The target is an archaeal signal peptidase I.

Target sequence: MEVLKGNFNEGNEKHRGWIIGHFIDEKSPFHSKDFEIKWGRYKKGDSKISIGKNLKSETLTIMIHGRLKIIFPEYKKTFILDKEGDYLFFPKNISHSWVAEEDCMIIGIRWPSIPNDQKIV

Starting nanobody, numbered sequentially along the chain: QVQLVESGGGLVRPGGSLRLSCAASGSISSLNLLGWYRQAPGKQRELVARITRSGETLYADSVKGRFTISRDNAKNAVYLQMNSLKPEDTAVYYCNAIRMFGPYKQYWGQGTQVTVSS

Predicted starting complex, target first:
């Protein structure tokens, strides 16, 4: 067993901020099929390019700092996360997108971690 | 309100090229996502390409490597360069824009026909 220390602000571009999940090398302690985690550092104006839904997984977004708008077009609802600790949970099969209204940092969690679980609209 | 008007469609032989243009009535710098969809007769409309404000792009697998989306904020225009065209690319192509600042809003053009045939 090895104890690992590092900094997720370094070297996480390969998976667009996703640092744990099925897409990580199976020999890595960060490989998992049970959940995936995103270290989401966004600049003002950044937005999710793929508008779509997760077919089987559920999502929790946690605000660390900044201002993030999460959009559910099918229900014409939006939610703002702008205080440390603000969170938004949403179930599978719901179309969503987001835009950073200020520079922000979030932690995103989806479970389970499944290849090809997204449908883009 | 944003109005989108496509142009550049037409008839072309297989292997040829076309460049589609989409003119917007107003600044596209405030639109978060710009894109192109297409719809062939009897088929569902499908995403072809999308570009963000920062220039990140997304392509359908069927067009990857052959099509290039770009934006020109000074000209308020979005372009789709289509190379190595195939008969299966025949469709009406629609410009699409999405505003996420303020109220969420989606805008569509009227479409331009692209026909690839010998």
């Amino acid at each position: 067993m090895e104890v690992l220390k590092g900094n997720f602000n370094e070297g996480n571009e390969k998976h667009r901020g996703w640092i744990i999940g099925h897409f990580i090398d199976e020999k890595s302690p960060f490989h998992s099929k049970d959940f995936e985690i995103k270290w989401g550092r966004y600049k003002k104006g950044d937005s999710k390019i793929s508008i779509g839904k997760n077919l089987k997984s559920e999502t929790l977004t946690i605000m660390i700092h900044g201002r993030l708008k999460i959009i559910f077009p099918e229900y014409k609802k939006t939610f703002i996360l702008d205080k440390e600790g603000d969170y938004l949970f949403f179930p599978k099969n719901i179309s969503h997108s987001w835009v950073a209204e200020e520079d922000c940092m979030i932690i995103g969690i989806r479970w389970p971690s499944i290849p090809n679980d997204q449908k883009i609209v | 309100q944003v109005q989108l008007v496509e142009s550049g469609g037409g008839l072309v032989r297989p292997g040829g090229s076309l460049r589609l243009s989409c003119a917007a009535s107003g600044s596209i710098s405030s639109l978060n996502l710009l894109g192109w969809y297409r719809q062939a007769p009897g088929k569902q409309r499908e995403l072809v390409a999308r570009i963000t404000r920062s220039g990140e792009t997304l392509y359908a697998d069927s067009v990857k490597g052959r099509f290039t989306i770009s934006r020109d904020n000074a000209k308020n225009a979005v372009y789709l360069q289509m190379n190595s065209l195939k008969p299966e690319d025949t469709a009406v192509y629609y410009c699409n824009a999405i505003r996420m600042f303020g109220p969420y809003k989606q805008y569509w053009g009227q479409g331009t026909q692209v026909t690839v045939s010998s």

Every structure and every effect on binding described here comes from computation, not from experiment.

## L58F and G102I

Bearing L58F and G102I, the binder is predicted to bind far less strongly than the starting design, which remains the template (the best design so far). In the template, L58 in CDR2 rests against target I49 and S50, and G102 in CDR3 makes a backbone hydrogen bond to target K69. The variant has no reliable pose. A branched side chain may restrict a backbone shape that glycine allows, though the bulkier F58 could also be responsible.

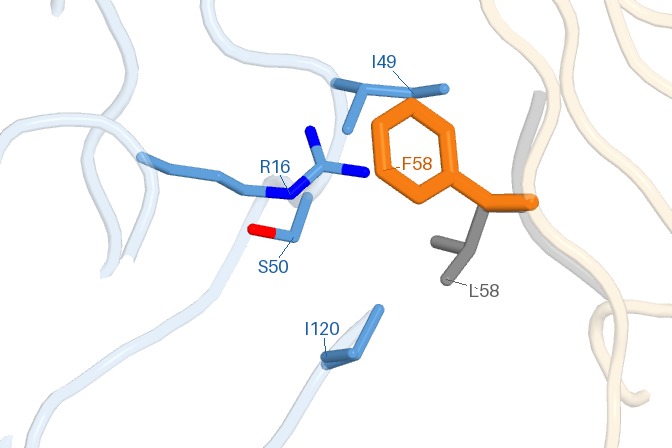
L58F is overlaid on the earlier pose near target R16, I49, S50 and I120, with the old side chain gray, the new one orange and the target blue. Only one of the repeated predictions is pictured each time, with dashes for its possible hydrogen bonds; the text counts only contacts that most of the models share.

## T57M and L58K

Predicted binding after T57M and L58K is greatly reduced, and neither is kept. CDR2 position 57 only grazes target I49 with either residue. K58 keeps I49 but trades S50 for I120, while binder I98 takes over from L33 against target I51. Placing a charge beside these isoleucines is a plausible cost.

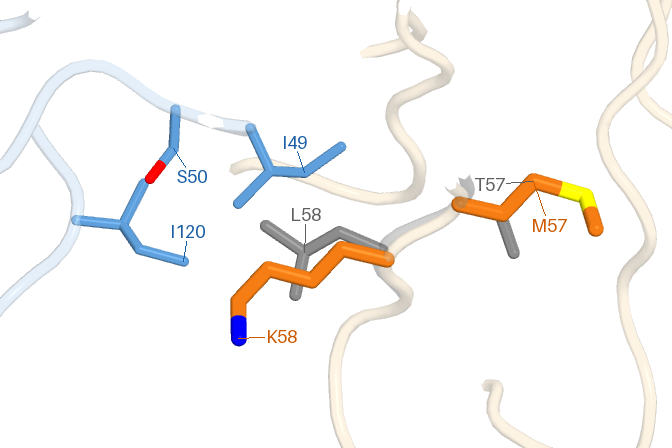
T57M and L58K are shown with target I49, S50 and I120.

## L33K and M100W

Carrying L33K and M100W, the binder is expected to attach far less firmly, so the template stands. L33 in CDR1 normally lies against target I51, while M100 in CDR3 covers target I71 and V99 and bonds to K69 through its backbone. No dependable pose emerges for the variant. Either a charge at 33 or a large ring at 100 could disturb this hydrophobic surface.

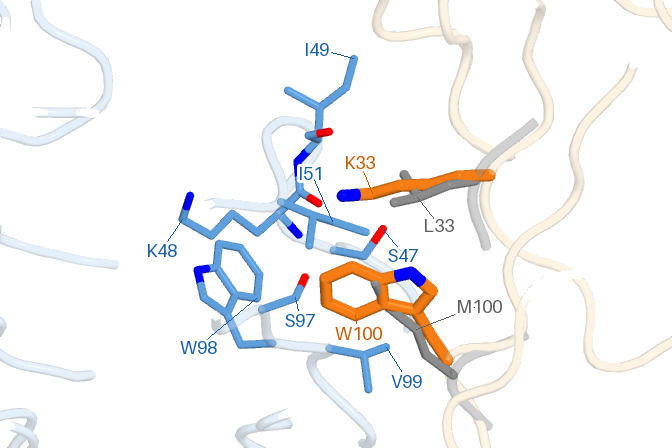
L33K and M100W are overlaid on the earlier pose near target S47, I49, I51, S97 and V99.

## E56Q and F101R

For E56Q with F101R, the computed call is worse, and the pair is dropped. Q56 in CDR2 still meets target I49 but loses the salt bridge to R16. In CDR3, F101 sits against target G45 and V99, whereas R101 only brushes K69, a like charge. Framework Y37 also loses its hydrogen bond to the target V121 backbone. Both charge pairing and nonpolar contact suffer, so the cause is not isolated.

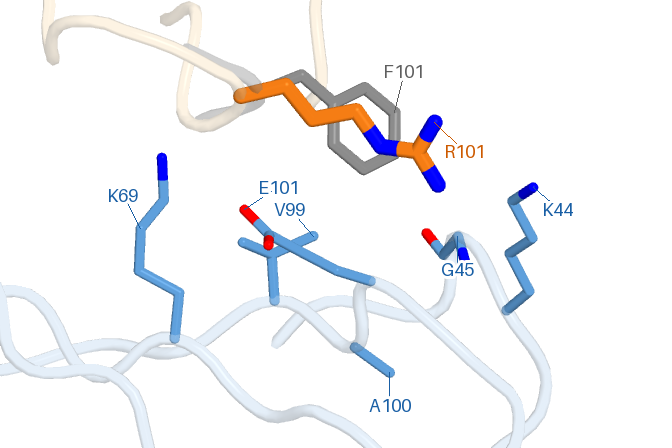
F101R is shown with target K44, G45, K69, V99 and E101.

## E56P and I98T

A variant with E56P and I98T is predicted to come out behind the template, which stays. P56 gives up the salt bridge to target R16 and scarcely reaches I49. In CDR3, the smaller, polar T98 loses the light touch of I98 on target I51. Thinner coverage of these isoleucines may matter, as may proline's constraint on the loop.

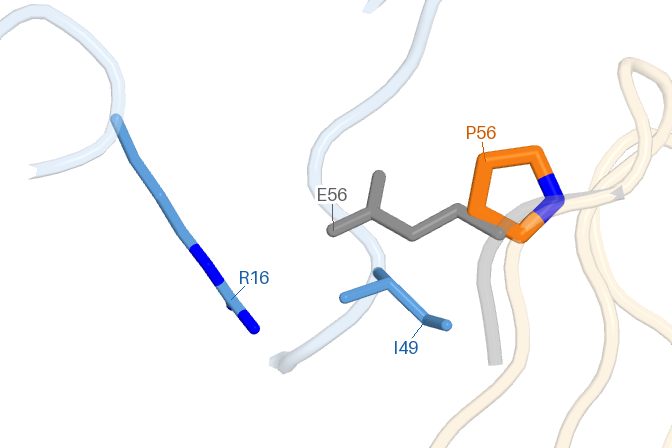
E56P is shown with target R16 and I49.

## R50Y and F101M

Modelling R50Y and F101M suggests better binding, and this variant becomes the template. R50 in CDR2 hydrogen-bonds to the backbone of target I49 and V121; Y50 instead lies against S50. M101 keeps target V99 and exchanges G45 for K44 and E101, perhaps because a flexible chain fits along their aliphatic stems.

The surrounding contacts shift too. Binder L33 moves from target I51 to S50, which L58 leaves, while framework L47 gains target I120 and I98 settles on target I51. This repacking may outweigh the lost hydrogen bonds, but neither replacement can be credited alone.

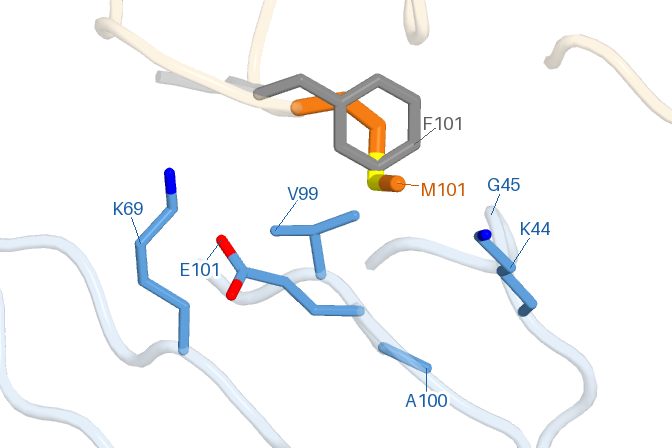
F101M is shown with target K44, G45, K69, V99 and E101.

## R53L and Y104L

With R53L and Y104L, the binder is predicted to bind less strongly, and neither is retained. L53 in CDR2 makes fuller contact with target G45 than R53 does, but binder E56 slips off I49. In CDR3, Y104 spans target I71 and P73, while L104 reaches only I71. Aromatic rings stack well on proline, so that loss is a likely contributor.

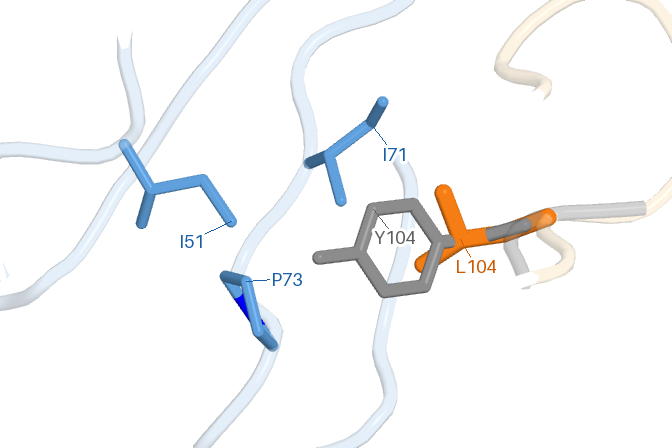
Y104L is shown with target I51, I71 and P73.

## M100F and Y104P

Computed binding after M100F and Y104P is much reduced, leaving the template unchanged. F100 preserves the methionine's contacts and adds target S47, I51 and S97. However, P104 misses target P73, and binder M101 loses K44. Broader contact does not rescue the pair, possibly because the proline or the new ring distorts CDR3.

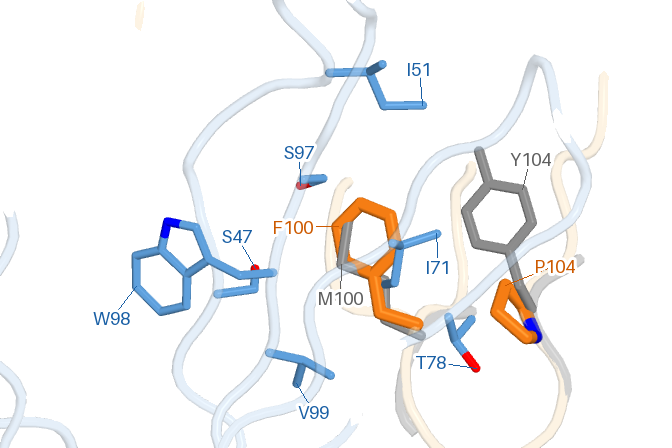
M100F and Y104P are shown with target S47, I51, I71, S97 and V99.

## Y50F and Y104L

Carrying Y50F and Y104L, the binder is expected to hold far less firmly, and the variant is set aside. F50 only skims target I49 and S50, and L104 again keeps I71 without P73. The recurring loss supports a role for the ring at 104, although each replacement there comes paired with another change.

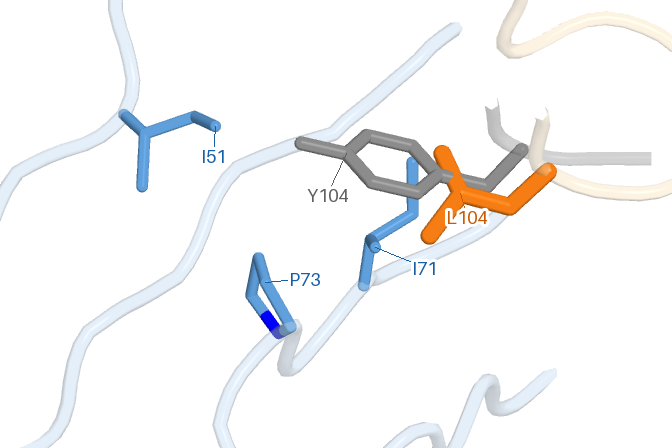
Y104L is shown in this variant with target I51, I71 and P73.

## E56Q and L58I

For E56Q with L58I, the prediction is essentially no difference, so the template stays. I58 meets target I49 and I120 just as leucine does. Q56 keeps I49 and gives up R16. Unless the two effects cancel, the salt bridge is worth little here, which points toward F101R as the problem in the earlier E56Q variant.

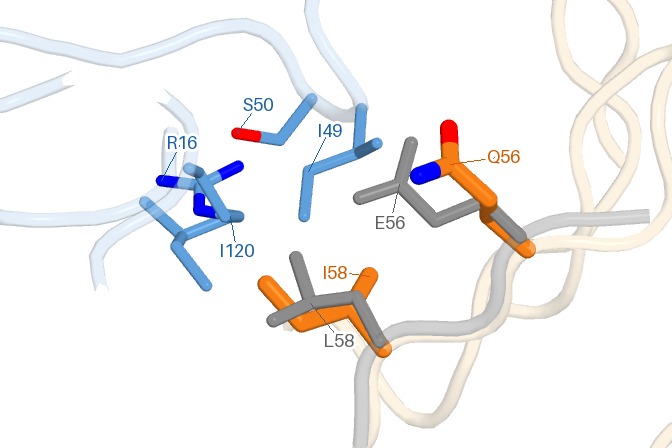
E56Q and L58I are shown with target R16, I49, S50 and I120.

## T52N and E56Q

The T52N and E56Q variant is predicted to come out ahead, and it becomes the template. N52 in CDR2 retains threonine's contact with target I49 and adds a hydrogen bond to the S47 backbone, which its longer amide side chain is suited to reach. Q56 only brushes target R16, S47 and I49. Since E56Q brings no gain alongside L58I, N52 is the likelier source, though it is not tested alone.

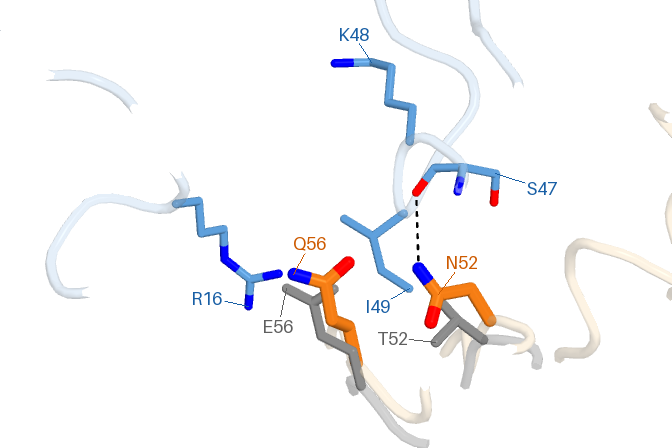
T52N and E56Q are shown with target R16, S47, K48 and I49.

## L33A and L58N

Modelling L33A and L58N suggests far poorer binding, and both are discarded. L33 covers target I49 and S50, but the short A33 hardly reaches I49. N58 still meets target I49 and I120, now presenting a polar amide to nonpolar side chains. Binder Q56 closes on I49, apparently too little to replace the hydrophobic cover of the leucines.

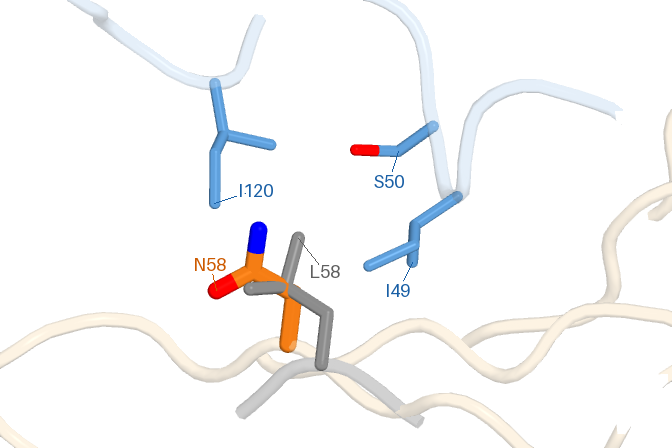
L58N is shown with target I49, S50 and I120.

## N52F and G102K

Bearing N52F and G102K, the binder is predicted to bind much less strongly, and the template stands. No trustworthy pose is found. Phenylalanine cannot make a side-chain hydrogen bond to target S47, and K102 puts a positive charge near target K69. Both replacements of G102 coincide with an uncertain pose, suggesting, without proving, that glycine is needed.

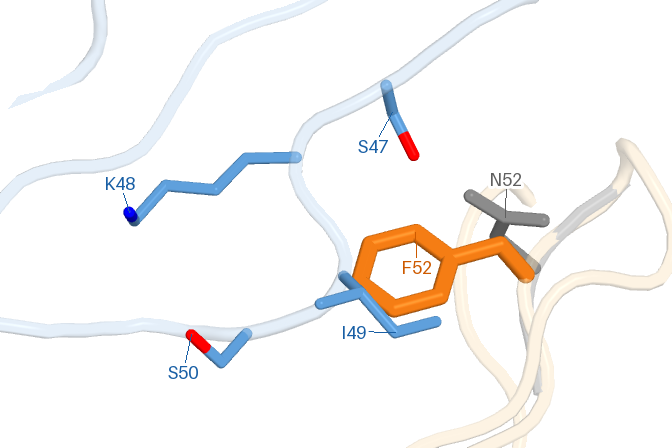
N52F is overlaid on the earlier pose near target S47, K48, I49 and S50.

## Y50I and T57F

Predicted binding after Y50I and T57F is about the same, and the pair is not adopted. I50 keeps target I49 but loses S50. F57 grazes I49 and lacks the backbone hydrogen bond that T57 makes to target R16 in this template. Tyrosine therefore seems dispensable at 50, which makes Y104L the stronger suspect in its pairing with Y50F.

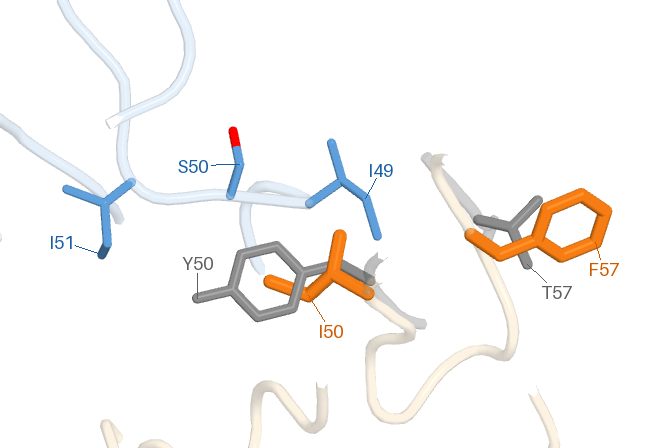
Y50I and T57F are shown with target I49, S50 and I51.

## I51T and G55D

Carrying I51T and G55D in CDR2, the binder is expected to attach more firmly, and this becomes the template. Binder position 51 only grazes target I49 before and after, and 55 has no persistent contact, so direct contacts do not explain the gain. Nearby, binder S54 acquires a hydrogen bond to target D46, perhaps through a change in the loop's preferred shape.

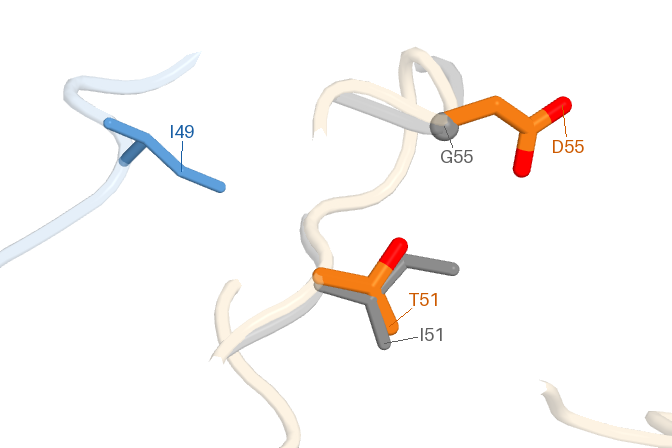
I51T and G55D are shown with target I49.

## S30R and N52T

For S30R with N52T, the computed call is worse, and neither is kept. CDR1 position 30 makes no lasting contact with either residue. T52 keeps target I49 but loses the S47 hydrogen bond, while binder Y50 leaves I49 and S54 loses D46. A new bond from binder N32 to the target G45 backbone apparently does not compensate. This near-reversal strengthens the case for N52.

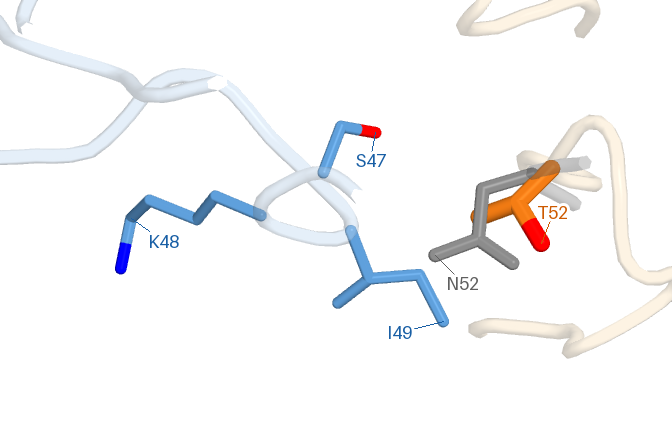
N52T is shown with target S47, K48 and I49.

## What the predictions favor

The best design carries R50Y, I51T, T52N, G55D, E56Q and F101M. It is predicted to bind far better than the start, with a confidently modelled interface.

Final sequence: QVQLVESGGGLVRPGGSLRLSCAASGSISSLNLLGWYRQAPGKQRELVAYTNRSDQTLYADSVKGRFTISRDNAKNAVYLQMNSLKPEDTAVYYCNAIRMMGPYKQYWGQGTQVTVSS

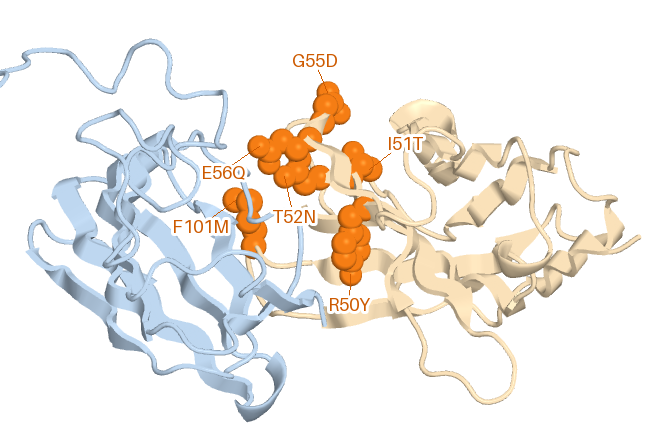
The final complex is shown with the target pale blue, the binder pale orange and the side chains changed from the start as orange spheres.

The predictions favor hydrophobic cover over target I49, S50, I51 and I120, supplied by binder L33, L47, Y50, L58 and I98. Isoleucine appears tolerated at 50 and 58, whereas variants with lysine or alanine at 33, or lysine or asparagine at 58, fare much worse.

Along the neighboring target loop, they favor small polar partners: binder N52 for the S47 backbone and S54 for D46, with T51 and D55 possibly helping indirectly. Framework Y37 holds the target V121 backbone. The salt bridge from position 56 to target R16 appears optional.

In CDR3, they favor flexible, nonpolar methionines at 100 and 101 over target I71, V99, K44 and E101, backbone bonds from M100 and G102 to target K69, and a tyrosine at 104 spanning target I71 and P73. The changes to avoid are large rings at 100, arginine at 101, replacement of G102 and loss of the ring at 104, bearing in mind that each is judged only as part of a pair.